Shaping a minibinder against a bacterial phospholipase A2 domain

The target, from a phospholipase A2 domain-containing protein of Bacillales: MGNYGKYCGKGNKGGTAIDDLDRACKAHDACFLGMFNVSEKNKKCNIAFVSKLLPIVQKTSITSYKGIYARGALKIFSKNT

The starting design, a 69-residue minibinder: SSDDSDDSLATILKAGKDFAEMPNDELGGSKKVEEAIARLEAAADDKEKLLKALEEVFDVVADEMAKQS

Computed backbone of the complex, before any changes:
């Protein structure tokens, strides 16, 4: 089992994203592929990712796999924007 | 409750370890991240201890990745 869904974490499994968190990860992955400038890619892609993670954290439990993953990702990417 | 705690504890442990795996790999194997994961594993029998250790994993990973920027 990967880290979360099809697109979150290590490896891209392809196929249909399983939910809103996985879709956010897919969009983040695609954002990196669509840009040449690594510094601009990190800032823009991470800001967009954080904006998608906020509502997911608000509606998920800290005792669920999804809620834990979303909260950790939010911590990392909020700090690195 | 304690009656269904094994599933919740296992979920928290697995999610915390899975979450930290990719960032730690990108860092080249941070000792601080590895120690935070170890503390998470050591807390696996008590939900409050496990959640506190999970928050530490988040903080350590975020701090270590920030040093790379």
């Amino acid at each position: 089992m990967g880290n979360y869904g099809k697109y979150c974490g290590k490896g891209n499994k392809g196929g249909t994203a399983i939910d809103d968190l996985d879709r956010a990860c897919k969009a983040h992955d695609a954002c990196f592929l669509g840009m040449f400038n690594v510094s601009e890619k990190n800032k823009k892609c991470n800001i967009a990712f954080v904006s998608k993670l906020l509502p997911i954290v608000q509606k998920t439990s800290i005792t669920s796999y999804k809620g834990i993953y979303a909260r950790g990702a939010l911590k990392i990417f909020s700090k690195n924007t | 409750s304690s009656d269904d705690s094994d599933d919740s504890l296992a979920t928290i442990l697995k999610a915390g370890k899975d979450f930290a795996e990719m960032p730690n790999d990108e860092l080249g194997g941070s000792k601080k991240v590895e120690e935070a994961i170890a503390r998470l594993e050591a807390a696996a029998d008590d939900k409050e201890k496990l959640l506190k250790a999970l928050e530490e994993v988040f903080d350590v990973v975020a701090d270590e990745m920030a040093k790379q920027s």

The site centers on a target helix carrying Y65, I68, Y69, G72, A73 and I76, a largely nonpolar surface bordered by positively charged K75 and K79. Binder helix 1 sets F19 against target G72 and its neighbors, and hydrogen-bonds to target Y65 through D18. Binder helix 3 rests F58 on the same target helix and offers E55, D59 and D63 to the lysines.

All structures and binding outcomes here are computational estimates, and none has been measured. Each mutant carries substitutions in the binder and is compared with the baseline, the best design so far.

The first mutant changes L to F at position 51, F to I at 58 and D to E at 63. It ranks far worse, and the starting design stays. Binder L51 touches target I62, F58 covers target I68, R71, G72 and K75, and D63 pairs with target K79. The mutant cannot be placed reliably, so which of these changes does the harm is unclear.

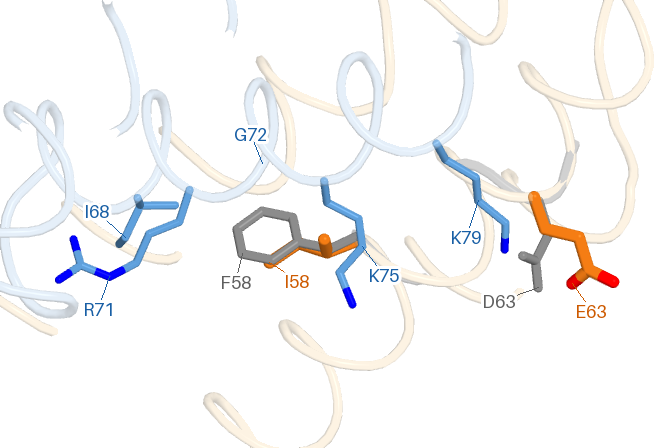
F to I at 58 and D to E at 63, overlaid on the earlier pose, with old side chains gray, new ones orange and target residues such as K75 and K79 blue. Only one of the repeated predictions is pictured each time, with dashes for its possible hydrogen bonds; the text goes by what most predictions agree on, which may be fewer bonds.

Next come D to P at position 6, P to V at 23 and K to R at 47. This mutant is expected to be a stronger binder and becomes the baseline. Where proline only grazes target I76, V23 packs against it, and valine also restores a backbone NH to helix 1. Binder positions 6 and 47 have little or no target contact, so V23 is a plausible contributor, though it is not tested alone.

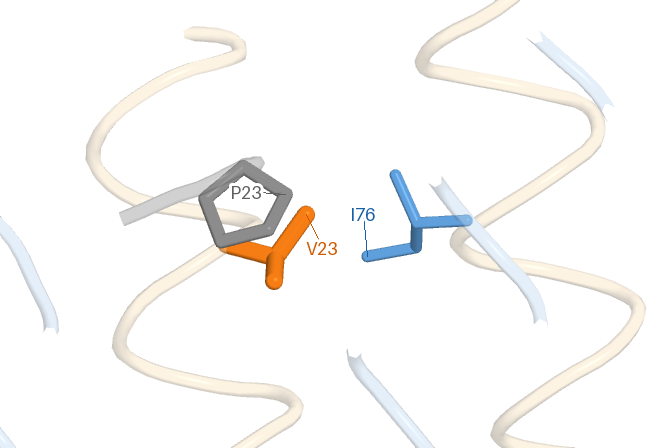
P to V at 23, beside target I76.

With F to T at position 19 and M to H at 65, the design ranks far worse. Binder F19 lies across target Y69, G72, A73 and I76, whereas threonine only brushes Y69 and I76. Binder H65 keeps target I76 and adds F77, so the missing ring is the likelier cause. Glycine and alanine leave a low spot on a helix that a large side chain can fill.

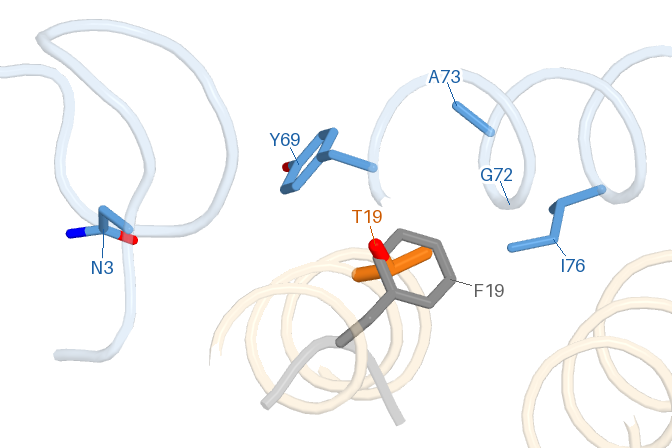
F to T at 19, with target Y69, G72, A73 and I76.

Changing F to I at position 19, R to I at 47 and A to H at 62 is expected to give a much weaker binder. I19 reaches the same target residues as phenylalanine. The bulkier H62 hydrogen-bonds to the target S78 backbone but gives up alanine's packing against target K75 and K79, and binder L51 and L54 lose target I62. Helix 3 may sit less snugly as a result.

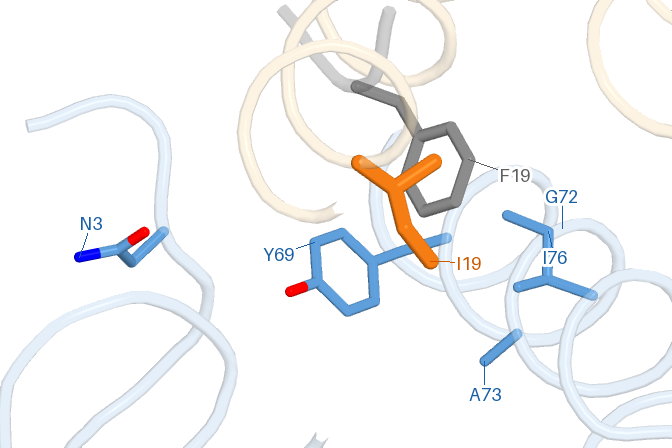
F to I at 19, facing target Y69, G72, A73 and I76.

Another mutant combines D to R at position 18, F to D at 19, D to N at 25 and A to V at 62. It ranks far worse, and no dependable bound structure emerges. In the baseline arrangement, binder D19 would press a charge onto the nonpolar patch around target G72, which is probably costly. The aspartate that bonds to target Y65 is also gone.

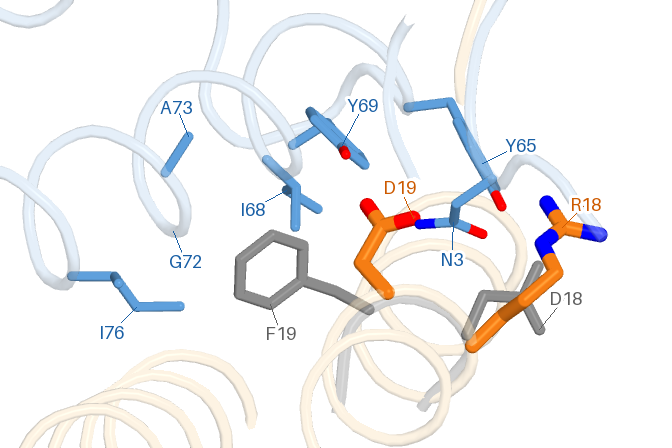
F to D at 19 and D to R at 18, overlaid on the earlier pose near target Y65, Y69 and I76.

Now take D to L at position 3 and F to L at 58. The mutant ranks better, and both substitutions are carried forward. Binder position 3 has no lasting target contact in either form. L58 retains target R71, G72 and K75 but lets go of I68, and binder V61 loses target I76. Leucine may fit more comfortably between the helices, but the contacts alone do not explain the gain.

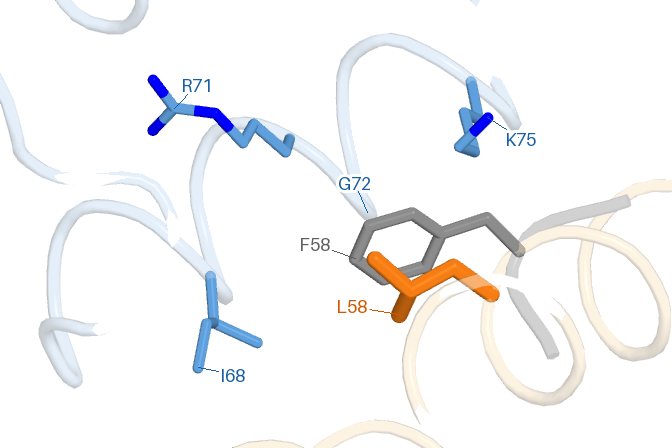
F to L at 58, with target I68, R71, G72 and K75.

The next mutant has K to A at position 14, D to G at 18, F to Q at 19 and L to Y at 54. It is expected to bind much more weakly, and its position on the target is uncertain. It removes side chains that meet target Y65, makes binder position 19 polar and enlarges the residue facing target I68. Any of these could contribute.

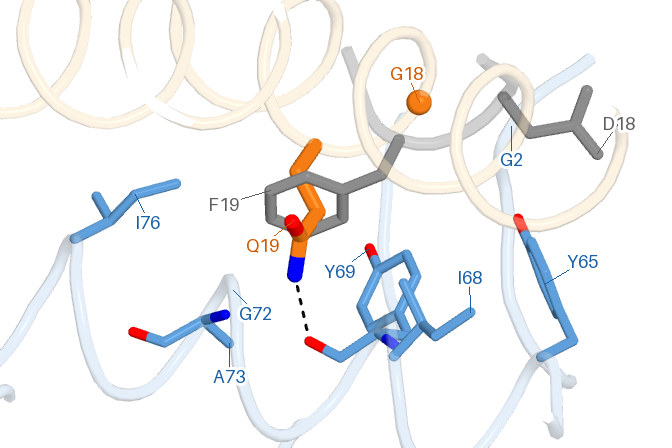
F to Q at 19 and D to G at 18, near target Y65, Y69 and I76.

P to Q at position 6, D to L at 18 and F to N at 19 together rank far worse. There is no trustworthy pose to inspect. Leucine cannot reproduce the hydrogen bond to target Y65, and small, polar asparagine is presumably a poor cover for target G72, A73 and I76.

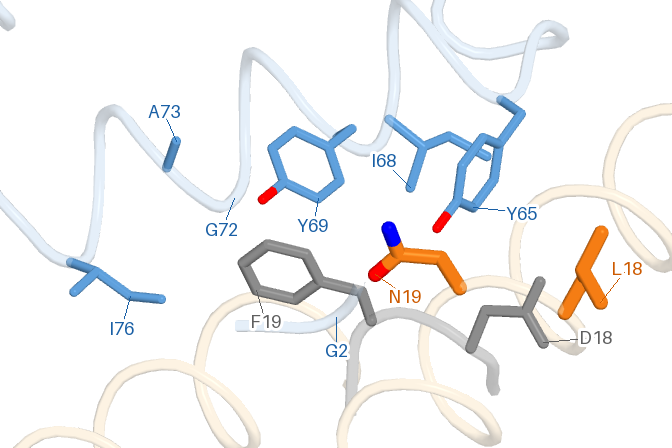
F to N at 19 and D to L at 18, near target Y65, G72 and I76.

Substituting D to H at position 7 and L to E at 58 is predicted to weaken binding greatly, and leaves no convincing complex. Binder D7 has no regular partner on the target, which points toward position 58. Glutamate might look suited to target R71 and K75, but leucine probably uses their hydrocarbon stems, and a carboxylate over target G72 would be partly buried.

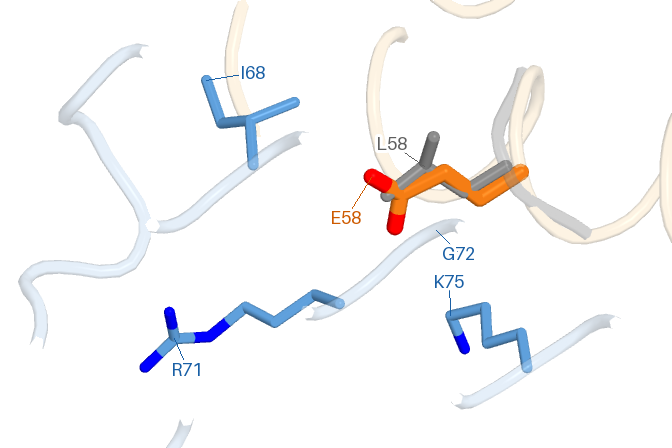
L to E at 58, overlaid on the earlier pose beside target R71, G72 and K75.

With A to G at position 15 and E to K at 48, the ranking is essentially unchanged, and the baseline stands. Binder A15 packs against target Y65 and I68, which glycine only skims, while position 48 stays out of steady contact. The alanine methyl group appears dispensable.

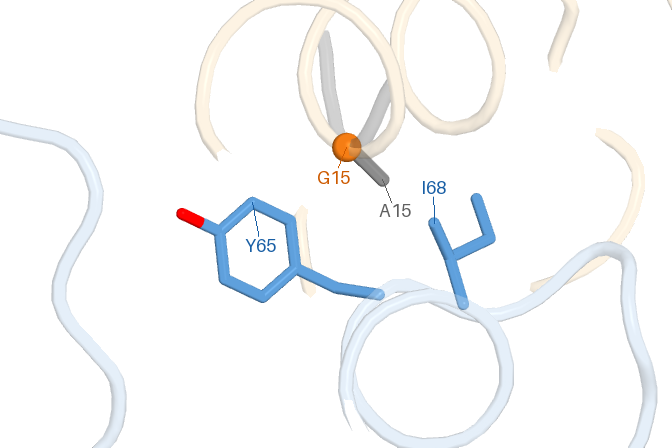
A to G at 15, with target Y65 and I68.

Consider A to V at position 15, L to F at 54, L to I at 58 and S to L at 69. This mutant ranks far worse and has no well-defined placement. Binder A15 and L54 both meet target I68, so enlarging them together may crowd it. Isoleucine at 58 also branches closer to the backbone than leucine and may lie less well against target G72.

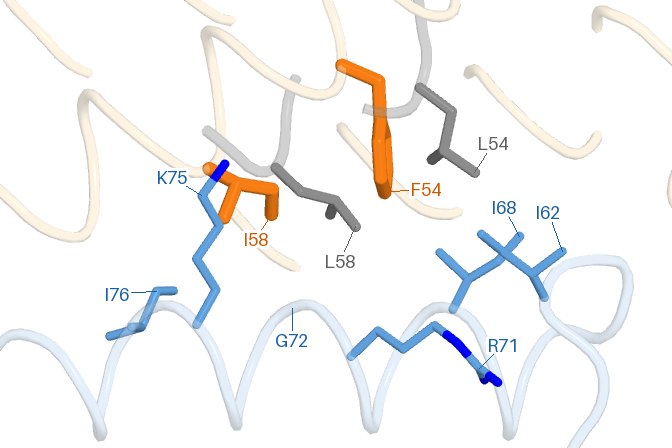
L to I at 58 and L to F at 54, near target I62, I68, G72 and K75.

A mutant with D to S at position 18 and M to Q at 22 is expected to be a weaker binder. S18 loses the hydrogen bond to target Y65. Q22 makes its own, to target Y65 and the N3 backbone, but lacks methionine's packing against target G9 and Y69. Binder T11 and K14 also leave target Y65. The new hydrogen bonds apparently do not repay these losses.

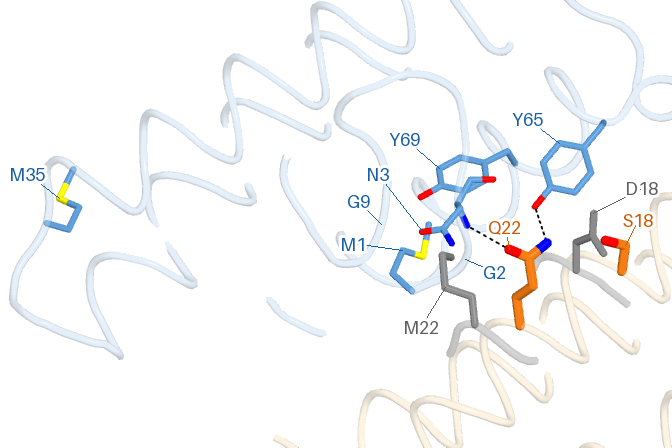
M to Q at 22 and D to S at 18, with target G2, N3, Y65 and Y69.

Pairing K to A at position 14 with E to D at 55 gives a far worse ranking. Binder D55 keeps the salt bridge to target K75. A14, however, no longer reaches target Y65, which also loses its packing with binder T11 and its hydrogen bond from D18. Loosening of helix 1 is a possible reason, though neither substitution is isolated.

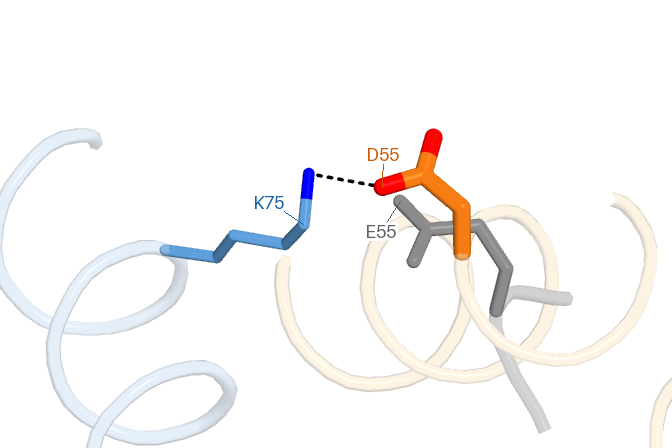
E to D at 55, beside target K75.

The following mutant carries D to R at position 7, I to V at 12 and F to T at 19. Much weaker binding is expected, and the bound arrangement is unresolved. Valine shortens the side chain facing target T63, and threonine again removes the ring over target G72, so lost nonpolar coverage is a reasonable guess.

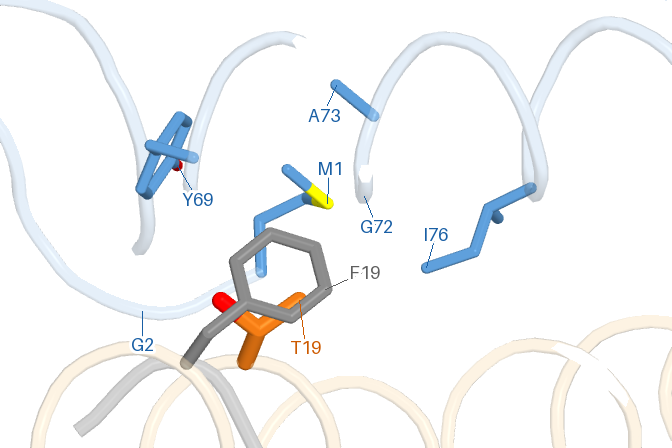
F to T at 19, near target Y69, G72, A73 and I76.

F to L at position 19, L to V at 58 and M to F at 65 make a mutant that ranks far worse. Binder L19 keeps the ring's partners, V58 loses target R71, and F65 adds target F77 and N80. The binder shifts, bringing M22 and V23 onto target F77 and breaking the bridge from E55 to target K75. All the new residues are hydrophobic, which suggests that shape matters as well.

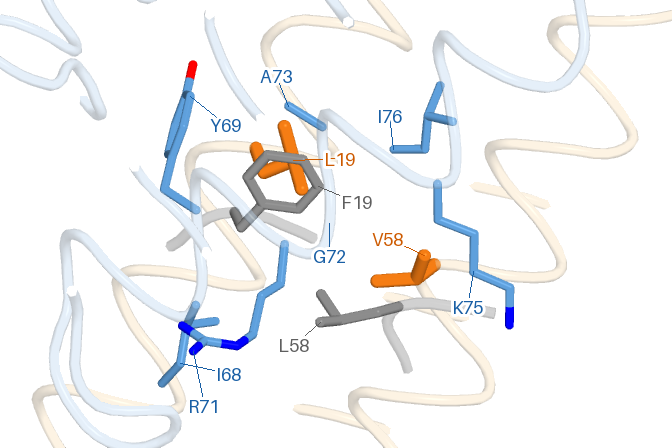
F to L at 19 and L to V at 58, with target Y69, R71, G72 and I76.

Then come E to A at position 26, L to I at 51, L to R at 58 and A to G at 66. The result is expected to be a much weaker binder, with no reliable pose. Of the replaced residues, only L58 is firmly in the interface. Arginine there would put a positive charge beside target R71 and K75, probably adding repulsion to a poor fit.

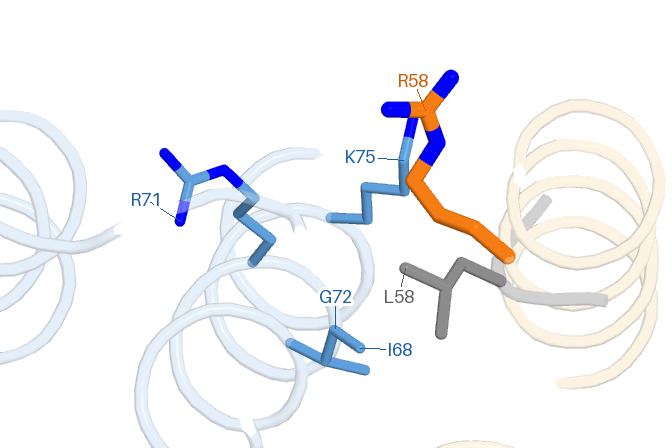
L to R at 58, overlaid on the earlier pose beside target R71, G72 and K75.

Another mutant joins A to G at position 15, L to A at 51, E to D at 55 and E to D at 56. It ranks better and becomes the baseline. G15 only skims target Y65 and I68, A51 grazes target I62, D55 holds the bridge to target K75, and D56 has no steady partner. Binder I12 gains packing against target I62, and D59 against target K75, so a subtle reseating may explain the gain. Target Y65 again loses binder T11, K14 and the D18 hydrogen bond. Neither those losses nor D55, then, seems enough to explain the earlier result with A14 and D55.

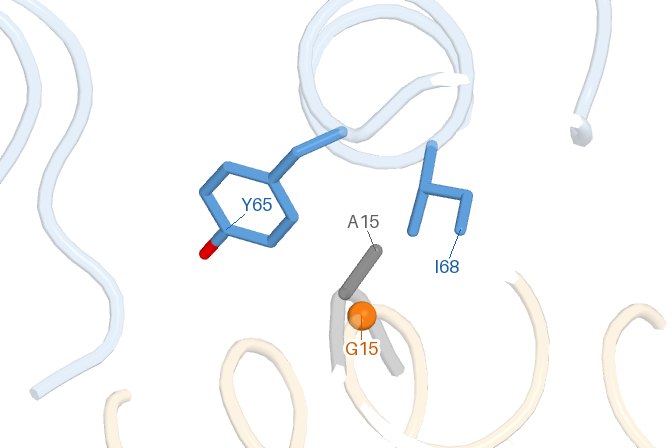
A to G at 15, beside target Y65 and I68.

This last mutant is the best overall and ranks far better than the start. It carries L3, P6, G15, V23, R47, A51, D55, D56 and L58, and its interface is predicted with confidence.

Its sequence: SSLDSPDSLATILKGGKDFAEMVNDELGGSKKVEEAIARLEAAADDREKLAKALDDVLDVVADEMAKQS

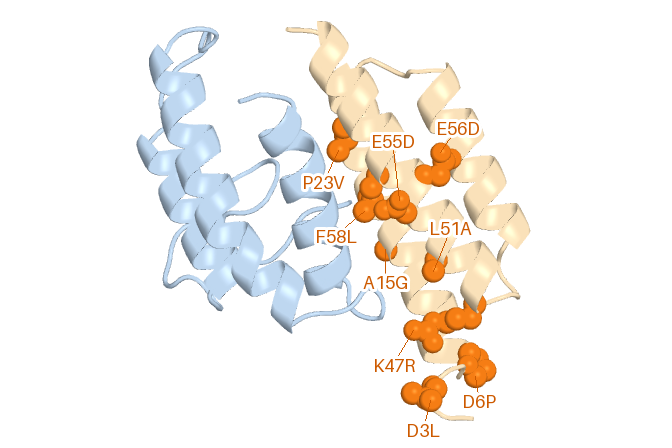
The whole final complex, with the target pale blue, the binder pale orange and side chains that differ from the start as orange spheres.

The predictions favor a binder that covers the target helix around G72 and I76 with well-fitted nonpolar side chains. Binder position 19 appears to need phenylalanine: every mutant replacing it ranks far worse, although each has other substitutions too. At binder position 58, leucine is favored and phenylalanine tolerated. Around this core, binder V23, A62 and M65 meet target I76, M22 meets target G2 and Y69, and I12 and L54 meet target I62. At the edge, acidic residues are favored, with binder D55 and D59 pairing with target K75 and D63 with target K79.

The predictions argue against polar or smaller side chains at binder position 19, charged or beta-branched ones at 58 and, more tentatively, extra bulk at 15, 54 and 62. They allow some contacts with target Y65 to be given up in a design that keeps both the nonpolar core and its salt bridges.